# Fitting a helical minibinder to VapC

How can a binder cover oily side chains while accommodating the charged and polar groups beside them? That is the problem on this largely helical face of the bacterial ribonuclease VapC, approached here with an 86-residue minibinder. All structures and outcomes below are a model's predictions, plausible but not checked by experiment.

Target sequence: MKADVLVDTSIWIEYFNHRQSENGETVEDLLRKGRVVLTGIVVTELLQGAKLKNEFDAILNSILALPFLDATLNTWIEAGRIFYSLRKKGVTIPTTDVVLASLAKENQCLLFSLDSHFERIPGLKLYPEPVLKRPR

Starting binder: DDDDDDDDDDEKEKKKKRKKRAKYLLEFMEIAYEQLVRRLRELKEMRRRSDDDEDRREIERKERILKKRKAKVSKFMAEYRKLIAQ

Here is the predicted structure of the unmutated complex.
Amino acid sequence: MKADVLVDTSIWIEYFNHRQSENGETVEDLLRKGRVVLTGIVVTELLQGAKLKNEFDAILNSILALPFLDATLNTWIEAGRIFYSLRKKGVTIPTTDVVLASLAKENQCLLFSLDSHFERIPGLKLYPEPVLKRPR
Amino acid sequence: DDDDDDDDDDEKEKKKKRKKRAKYLLEFMEIAYEQLVRRLRELKEMRRRSDDDEDRREIERKERILKKRKAKVSKFMAEYRKLIAQ
Repeated sequence: MKADVLVDTSIWIEYFNHRQSENGETVEDLLRKGRVVLTGIVVTELLQGAKLKNEFDAILNSILALPFLDATLNTWIEAGRIFYSLRKKGVTIPTTDVVLASLAKENQCLLFSLDSHFERIPGLKLYPEPVLKRPR
Repeated sequence: DDDDDDDDDDEKEKKKKRKKRAKYLLEFMEIAYEQLVRRLRELKEMRRRSDDDEDRREIERKERILKKRKAKVSKFMAEYRKLIAQ
């Protein structure tokens, strides 16, 4: 019922290195609820962070347990459109972030990241969702 | 002037970090295993409800892949339990 969450590498690093942090606990909760999805950029970045072969294999076989979002030609074209449109407004965002945004939008996912760049991408929904508003 | 304890503290801290990292990876593997079980259960239900042979073949392919992944995760969980118990 709730939307899936594309967790970017910055948040995954907190999960693996700072498990008891707020973000680490949030990722664990999302994982147990089956809401976390992966994409190729994140997979690559997680694997390149392994220090030992047995860590590499453990991470690999664990992340392969999660749903994976494939990029298509349309994904890349839409990422290009996002980048081009933002640049016309004087905003430059790394290409990898724009591709993540394209994947999240096309798959109706929330994007969970430490990077504020994503706030500038129109139509991109971010995790956490807005908290309940208190009366003013 | 506590020089003698500095080298032992550095090695003890590295060992502690490695053990903590191994425990975190084991916990992640345990969650991954449970997700594989859940996903296989969902795929089995989808296959039973499918009325298209091509959809069923695709679902069966995904089941086979996830079953292999589950077996691999189980093997790495056992290895990490041994490493942590040392």

Each round tests one replacement against the working design, the best so far.

## Round 1: Val73→Lys

Problem: Given Val73→Lys, would the binder hold the target more firmly?

Solution: No, less firmly, the model predicts. On the binder's second helix, valine rests against target Asn61. Lysine instead hydrogen-bonds to target Ser62, apparently a poor exchange for that packing. Valine stays.

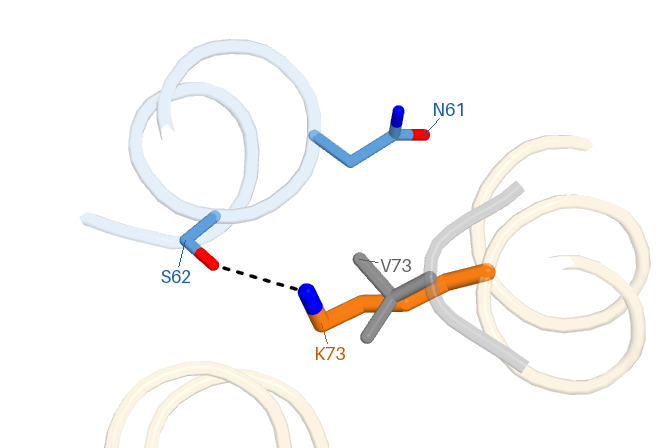
Val73→Lys beside target Asn61 and Ser62, with the old side chain gray, the new one orange and target residues blue. Only one of the repeated predictions is pictured each time, with dashes for its possible hydrogen bonds; only those that persist from model to model count as bonds in the text.

## Round 2: Arg47→Lys

Problem: Briefly, how does Arg47→Lys affect binding?

Solution: No effect is predicted. Neither side chain makes lasting contact with the target from this first-helix position. Arginine stays.

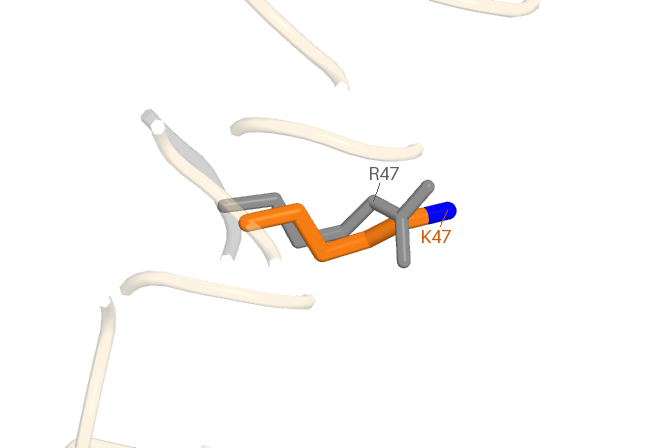
Arg47→Lys, with the old binder overlaid on the new pose and no target residue near enough to draw.

## Round 3: Tyr80→Ala

Problem: With Tyr80→Ala, is binding tightened or loosened?

Solution: Loosened, by the look of the model. From the second helix, tyrosine covers target Ala58 and hydrogen-bonds to the backbone of target Asn54. Alanine, probably too short, keeps neither contact. Tyrosine stays.

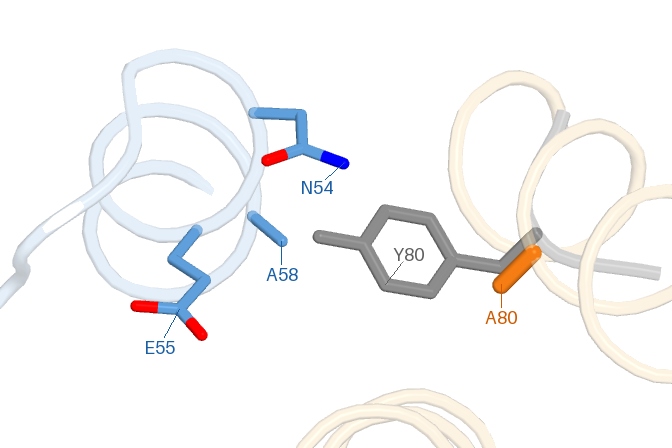
Tyr80→Ala beside target Asn54, Glu55 and Ala58.

## Round 4: Glu27→Gln

Problem: Say what Glu27→Gln does to the interaction.

Solution: Nothing notable is predicted. This first-helix glutamate forms a salt bridge with target Arg19 but lies near the negative target Glu28. Glutamine hydrogen-bonds to Arg19, so lost attraction and relieved repulsion may cancel. Glutamate stays.

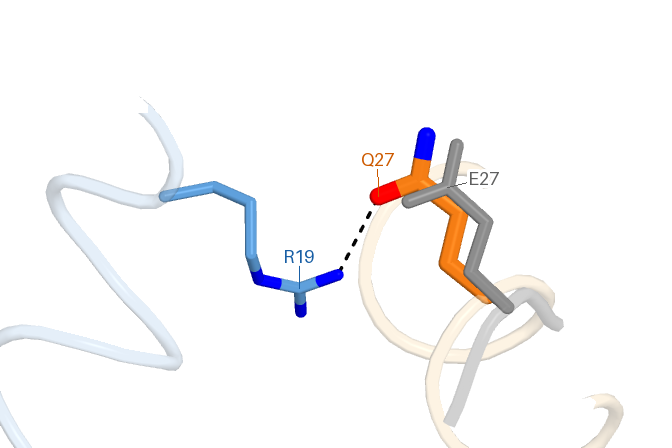
Glu27→Gln beside target Arg19.

## Round 5: Phe28→Tyr

Problem: How would binding shift with Phe28→Tyr?

Solution: It is predicted to weaken. This first-helix ring nestles among target Trp12, Tyr15, Phe16, Leu31, Ser62 and Ile63. Tyrosine keeps those neighbors and hydrogen-bonds to the Ser62 backbone, but burying a hydroxyl in this oily pocket may cost more than the bond repays. Phenylalanine stays.

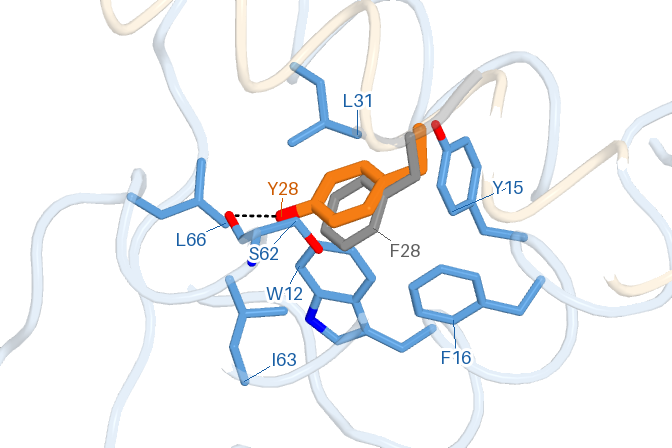
Phe28→Tyr among target Trp12, Tyr15, Phe16, Leu31, Ser62 and Ile63.

## Round 6: Ala32→Lys

Problem: Given Ala32→Lys, would the binder hold on more firmly?

Solution: No, far less firmly, the model predicts. Alanine, on the first helix, sits against target Ser62. With lysine, the binder finds no reliable placement, suggesting too little room for a long, charged chain. Alanine stays.

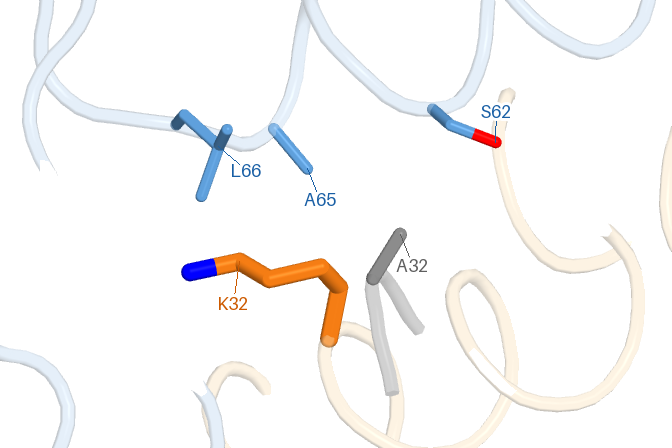
Ala32→Lys near target Ser62, Ala65 and Leu66.

## Round 7: Gln35→Leu

Problem: Briefly, how does Gln35→Leu affect binding?

Solution: It improves predicted binding. This first-helix glutamine hydrogen-bonds to the backbone of target Leu31, whereas leucine only brushes target Leu31, Gly34, Ala65 and Leu66. A nonpolar group may suit these surroundings, though such light contacts hardly explain the gain. Leu35 joins the working design.

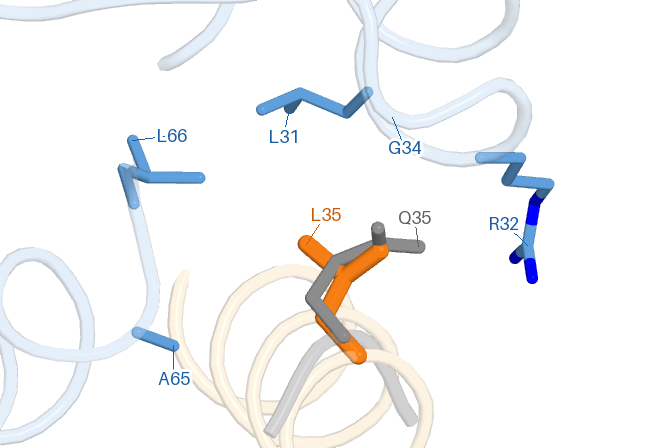
Gln35→Leu near target Leu31, Gly34, Ala65 and Leu66.

## Round 8: Phe28→Leu

Problem: With Phe28→Leu, is binding tightened or loosened?

Solution: Loosened, according to the model. Leucine keeps most of the ring's pocket contacts but misses target Ile63, and binder Tyr24 loses its backbone hydrogen bond to target Arg19. Leucine may fill the pocket less fully, though that need not be the cause. Phenylalanine stays.

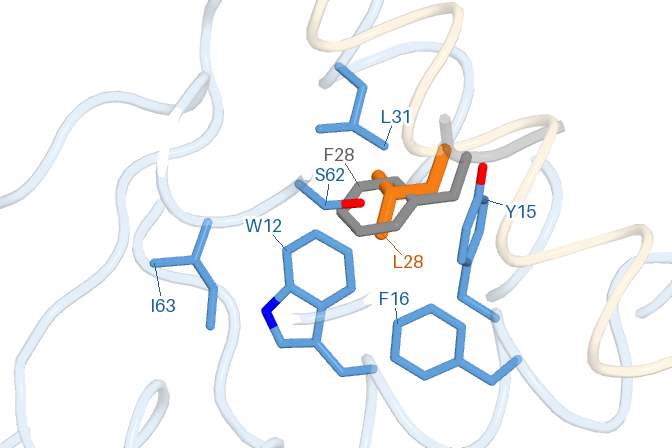
Phe28→Leu among target Trp12, Tyr15, Phe16, Leu31, Ser62 and Ile63.

## Round 9: Tyr80→Phe

Problem: Say what Tyr80→Phe does to the interaction.

Solution: It tightens the modelled interaction. In the working design, tyrosine hydrogen-bonds to the backbone of target Asn54 and Glu55. Phenylalanine gives up those bonds and lies against both residues and target Ala58. Binder Arg18 and Arg21 also gain contact with target Leu52 and Lys51, respectively. The ring seems to matter more than its hydroxyl. Phe80 joins the working design.

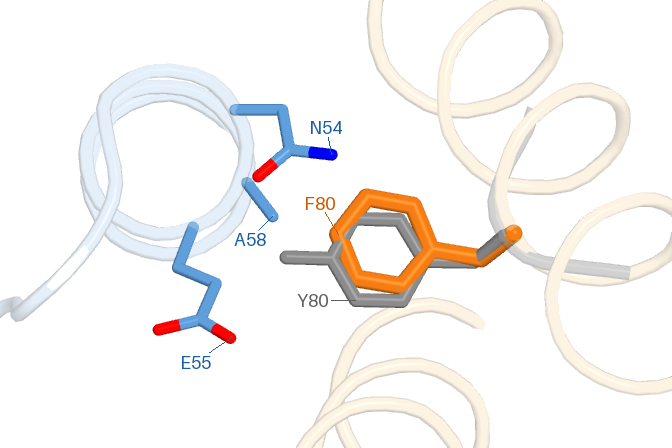
Tyr80→Phe beside target Asn54, Glu55 and Ala58.

## Round 10: Phe28→Leu

Problem: How would binding shift with Phe28→Leu, now that Phe80 is present?

Solution: It is not expected to shift. Leucine touches target Tyr15, Phe16 and Ser62 but loses Trp12, Leu31 and Ile63, while binder Leu25 gains target Ala58. The contacts do not explain why leucine is tolerated here but not in round 8. Phenylalanine stays.

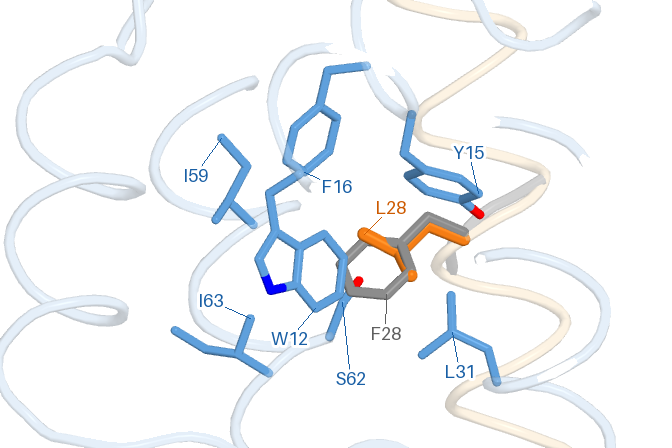
Phe28→Leu near target Trp12, Tyr15, Phe16, Leu31, Ser62 and Ile63.

## Round 11: Lys20→Arg

Problem: Given Lys20→Arg, would the binder hold on more firmly?

Solution: No, about as firmly as before, the model predicts. This first-helix lysine only grazes target Asn17 and arginine makes no lasting contact, so little seems at stake. Lysine stays.

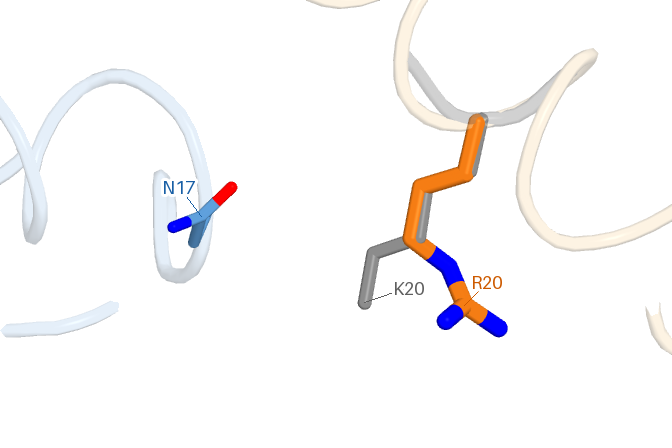
Lys20→Arg near target Asn17.

## Round 12: Leu36→Phe

Problem: Briefly, how does Leu36→Phe affect binding?

Solution: No effect is predicted. On the first helix, leucine meets target Ala65. Phenylalanine also reaches target Leu64, but binder Arg69 loses its hydrogen bond to that residue's backbone, perhaps offsetting the extra packing. Leucine stays.

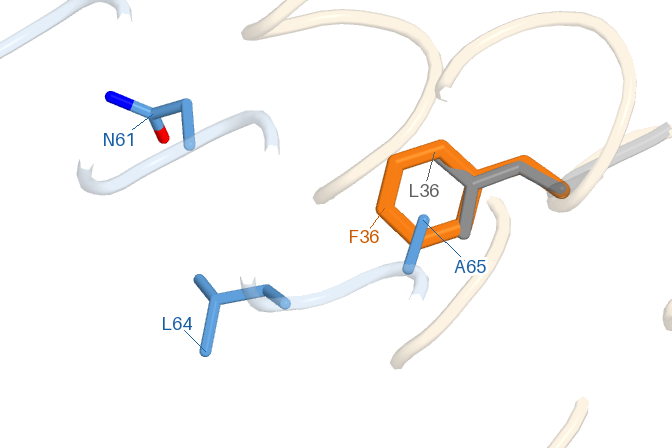
Leu36→Phe beside target Leu64 and Ala65.

## Round 13: Ile31→Asp

Problem: With Ile31→Asp, is binding tightened or loosened?

Solution: Loosened, in the prediction. This first-helix isoleucine leans on target Leu31 and Arg32. Aspartate forms a salt bridge with Arg32, but gives up the packing and brings negative charge near target Glu28, which together probably outweigh the bridge. Isoleucine stays.

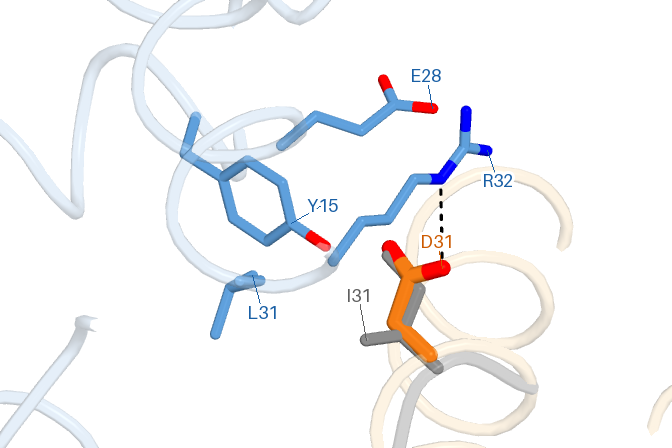
Ile31→Asp beside target Glu28, Leu31 and Arg32.

## Round 14: Ala32→Phe

Problem: Say what Ala32→Phe does to the interaction.

Solution: It greatly loosens the modelled interaction. Phenylalanine reaches beyond target Ser62 to Trp12, Leu31 and Leu66, yet binder Tyr24 loses target Arg19 and binder Arg18 loses target Leu52. The bulk probably pushes the helix out of place. Alanine stays.

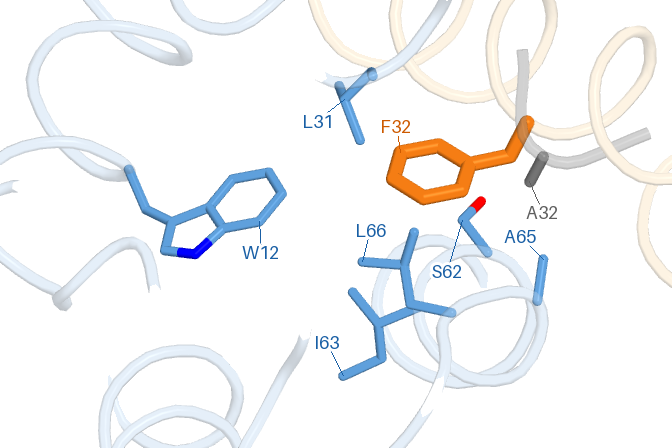
Ala32→Phe among target Trp12, Leu31, Ser62 and Leu66.

## Round 15: Ala32→Lys

Problem: How would binding shift with Ala32→Lys, alongside Leu35 and Phe80?

Solution: It is predicted to weaken sharply. Alanine's fit against target Ser62 again gives way to an uncertain placement of the binder. Both charged and oily replacements fare badly, which points to size as the limit. Alanine stays.

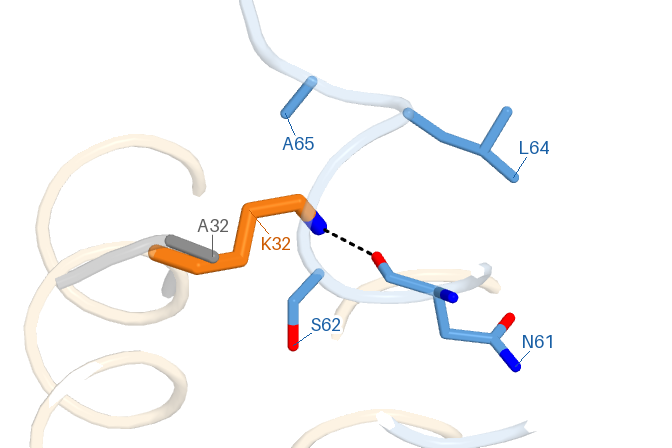
Ala32→Lys near target Asn61, Ser62, Leu64 and Ala65.

## Round 16: Arg69→Val

Problem: Given Arg69→Val, would the binder hold on more firmly?

Solution: No, about as firmly, the model predicts. From the second helix, arginine lies against target Leu64 and hydrogen-bonds to its backbone. Valine keeps only the packing, suggesting the bond is dispensable. Arginine stays.

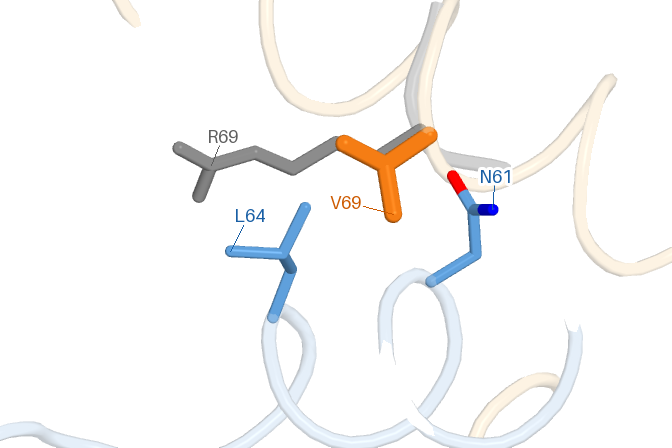
Arg69→Val near target Asn61 and Leu64.

## Round 17: Arg69→Asn

Problem: Briefly, how does Arg69→Asn affect binding?

Solution: It severely impairs predicted binding. Asparagine scarcely reaches target Leu64, while binder Arg21 loses target Lys51 and binder Phe80 loses target Glu55. This short, polar side chain probably lacks the nonpolar surface that valine and arginine's stem offer Leu64. Arginine stays.

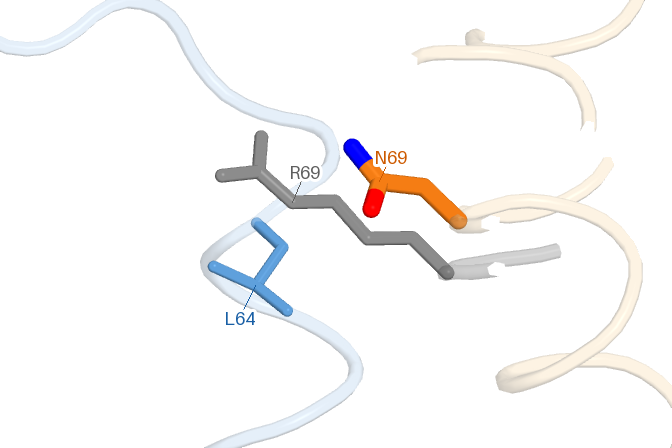
Arg69→Asn near target Leu64.

## Round 18: Phe80→Leu

Problem: With Phe80→Leu, is binding tightened or loosened?

Solution: Loosened, as modelled. The ring spans target Asn54, Glu55 and Ala58, whereas leucine only skims Ala58. Like alanine, it seems too small to cover this patch. Phenylalanine stays.

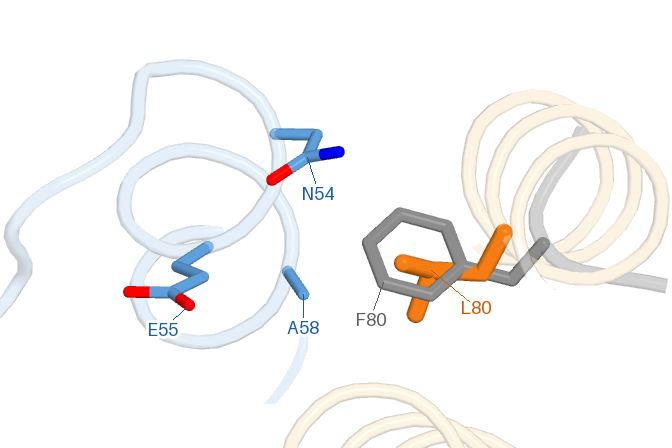
Phe80→Leu beside target Asn54, Glu55 and Ala58.

## The final design

The best design carries Gln35→Leu and Tyr80→Phe. Its interface is modelled with confidence, and it is predicted to bind far better than the starting binder.

Final binder: DDDDDDDDDDEKEKKKKRKKRAKYLLEFMEIAYELLVRRLRELKEMRRRSDDDEDRREIERKERILKKRKAKVSKFMAEFRKLIAQ

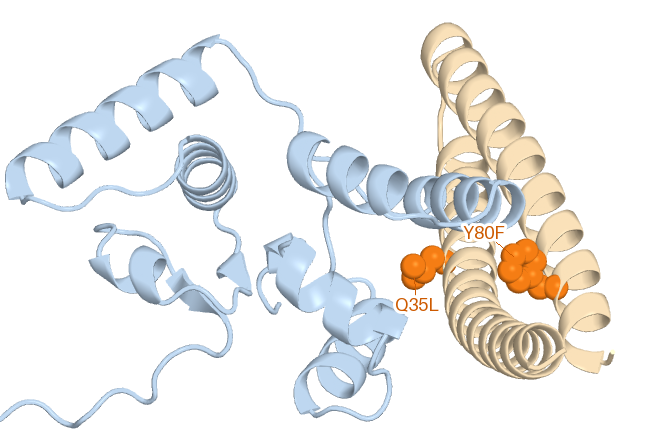
The final complex, with the target pale blue, the binder pale orange and the side chains changed by Gln35→Leu and Tyr80→Phe as orange spheres.

## What this target wants

On the binder's first helix, the predictions favor phenylalanine at 28 for the pocket around target Trp12, Tyr15 and Phe16, with leucine tolerated only in one setting. They also favor nonpolar Ile31 and Leu35, and a small Ala32 against target Ser62. Binder Leu25 adds packing and Arg21 a salt bridge to target Glu55, though neither is tested.

On the second helix, they favor phenylalanine at 80, valine over lysine at 73, and a side chain at 69 that packs against target Leu64. Binder positions 20, 27, 36 and 47 tolerate the conservative replacements tried.

The predictions argue against bulk at binder position 32, a hydroxyl at 28, negative charge at 31, asparagine at 69 and a smaller side chain at 80. Here a new hydrogen bond or salt bridge does not appear to make up for lost packing.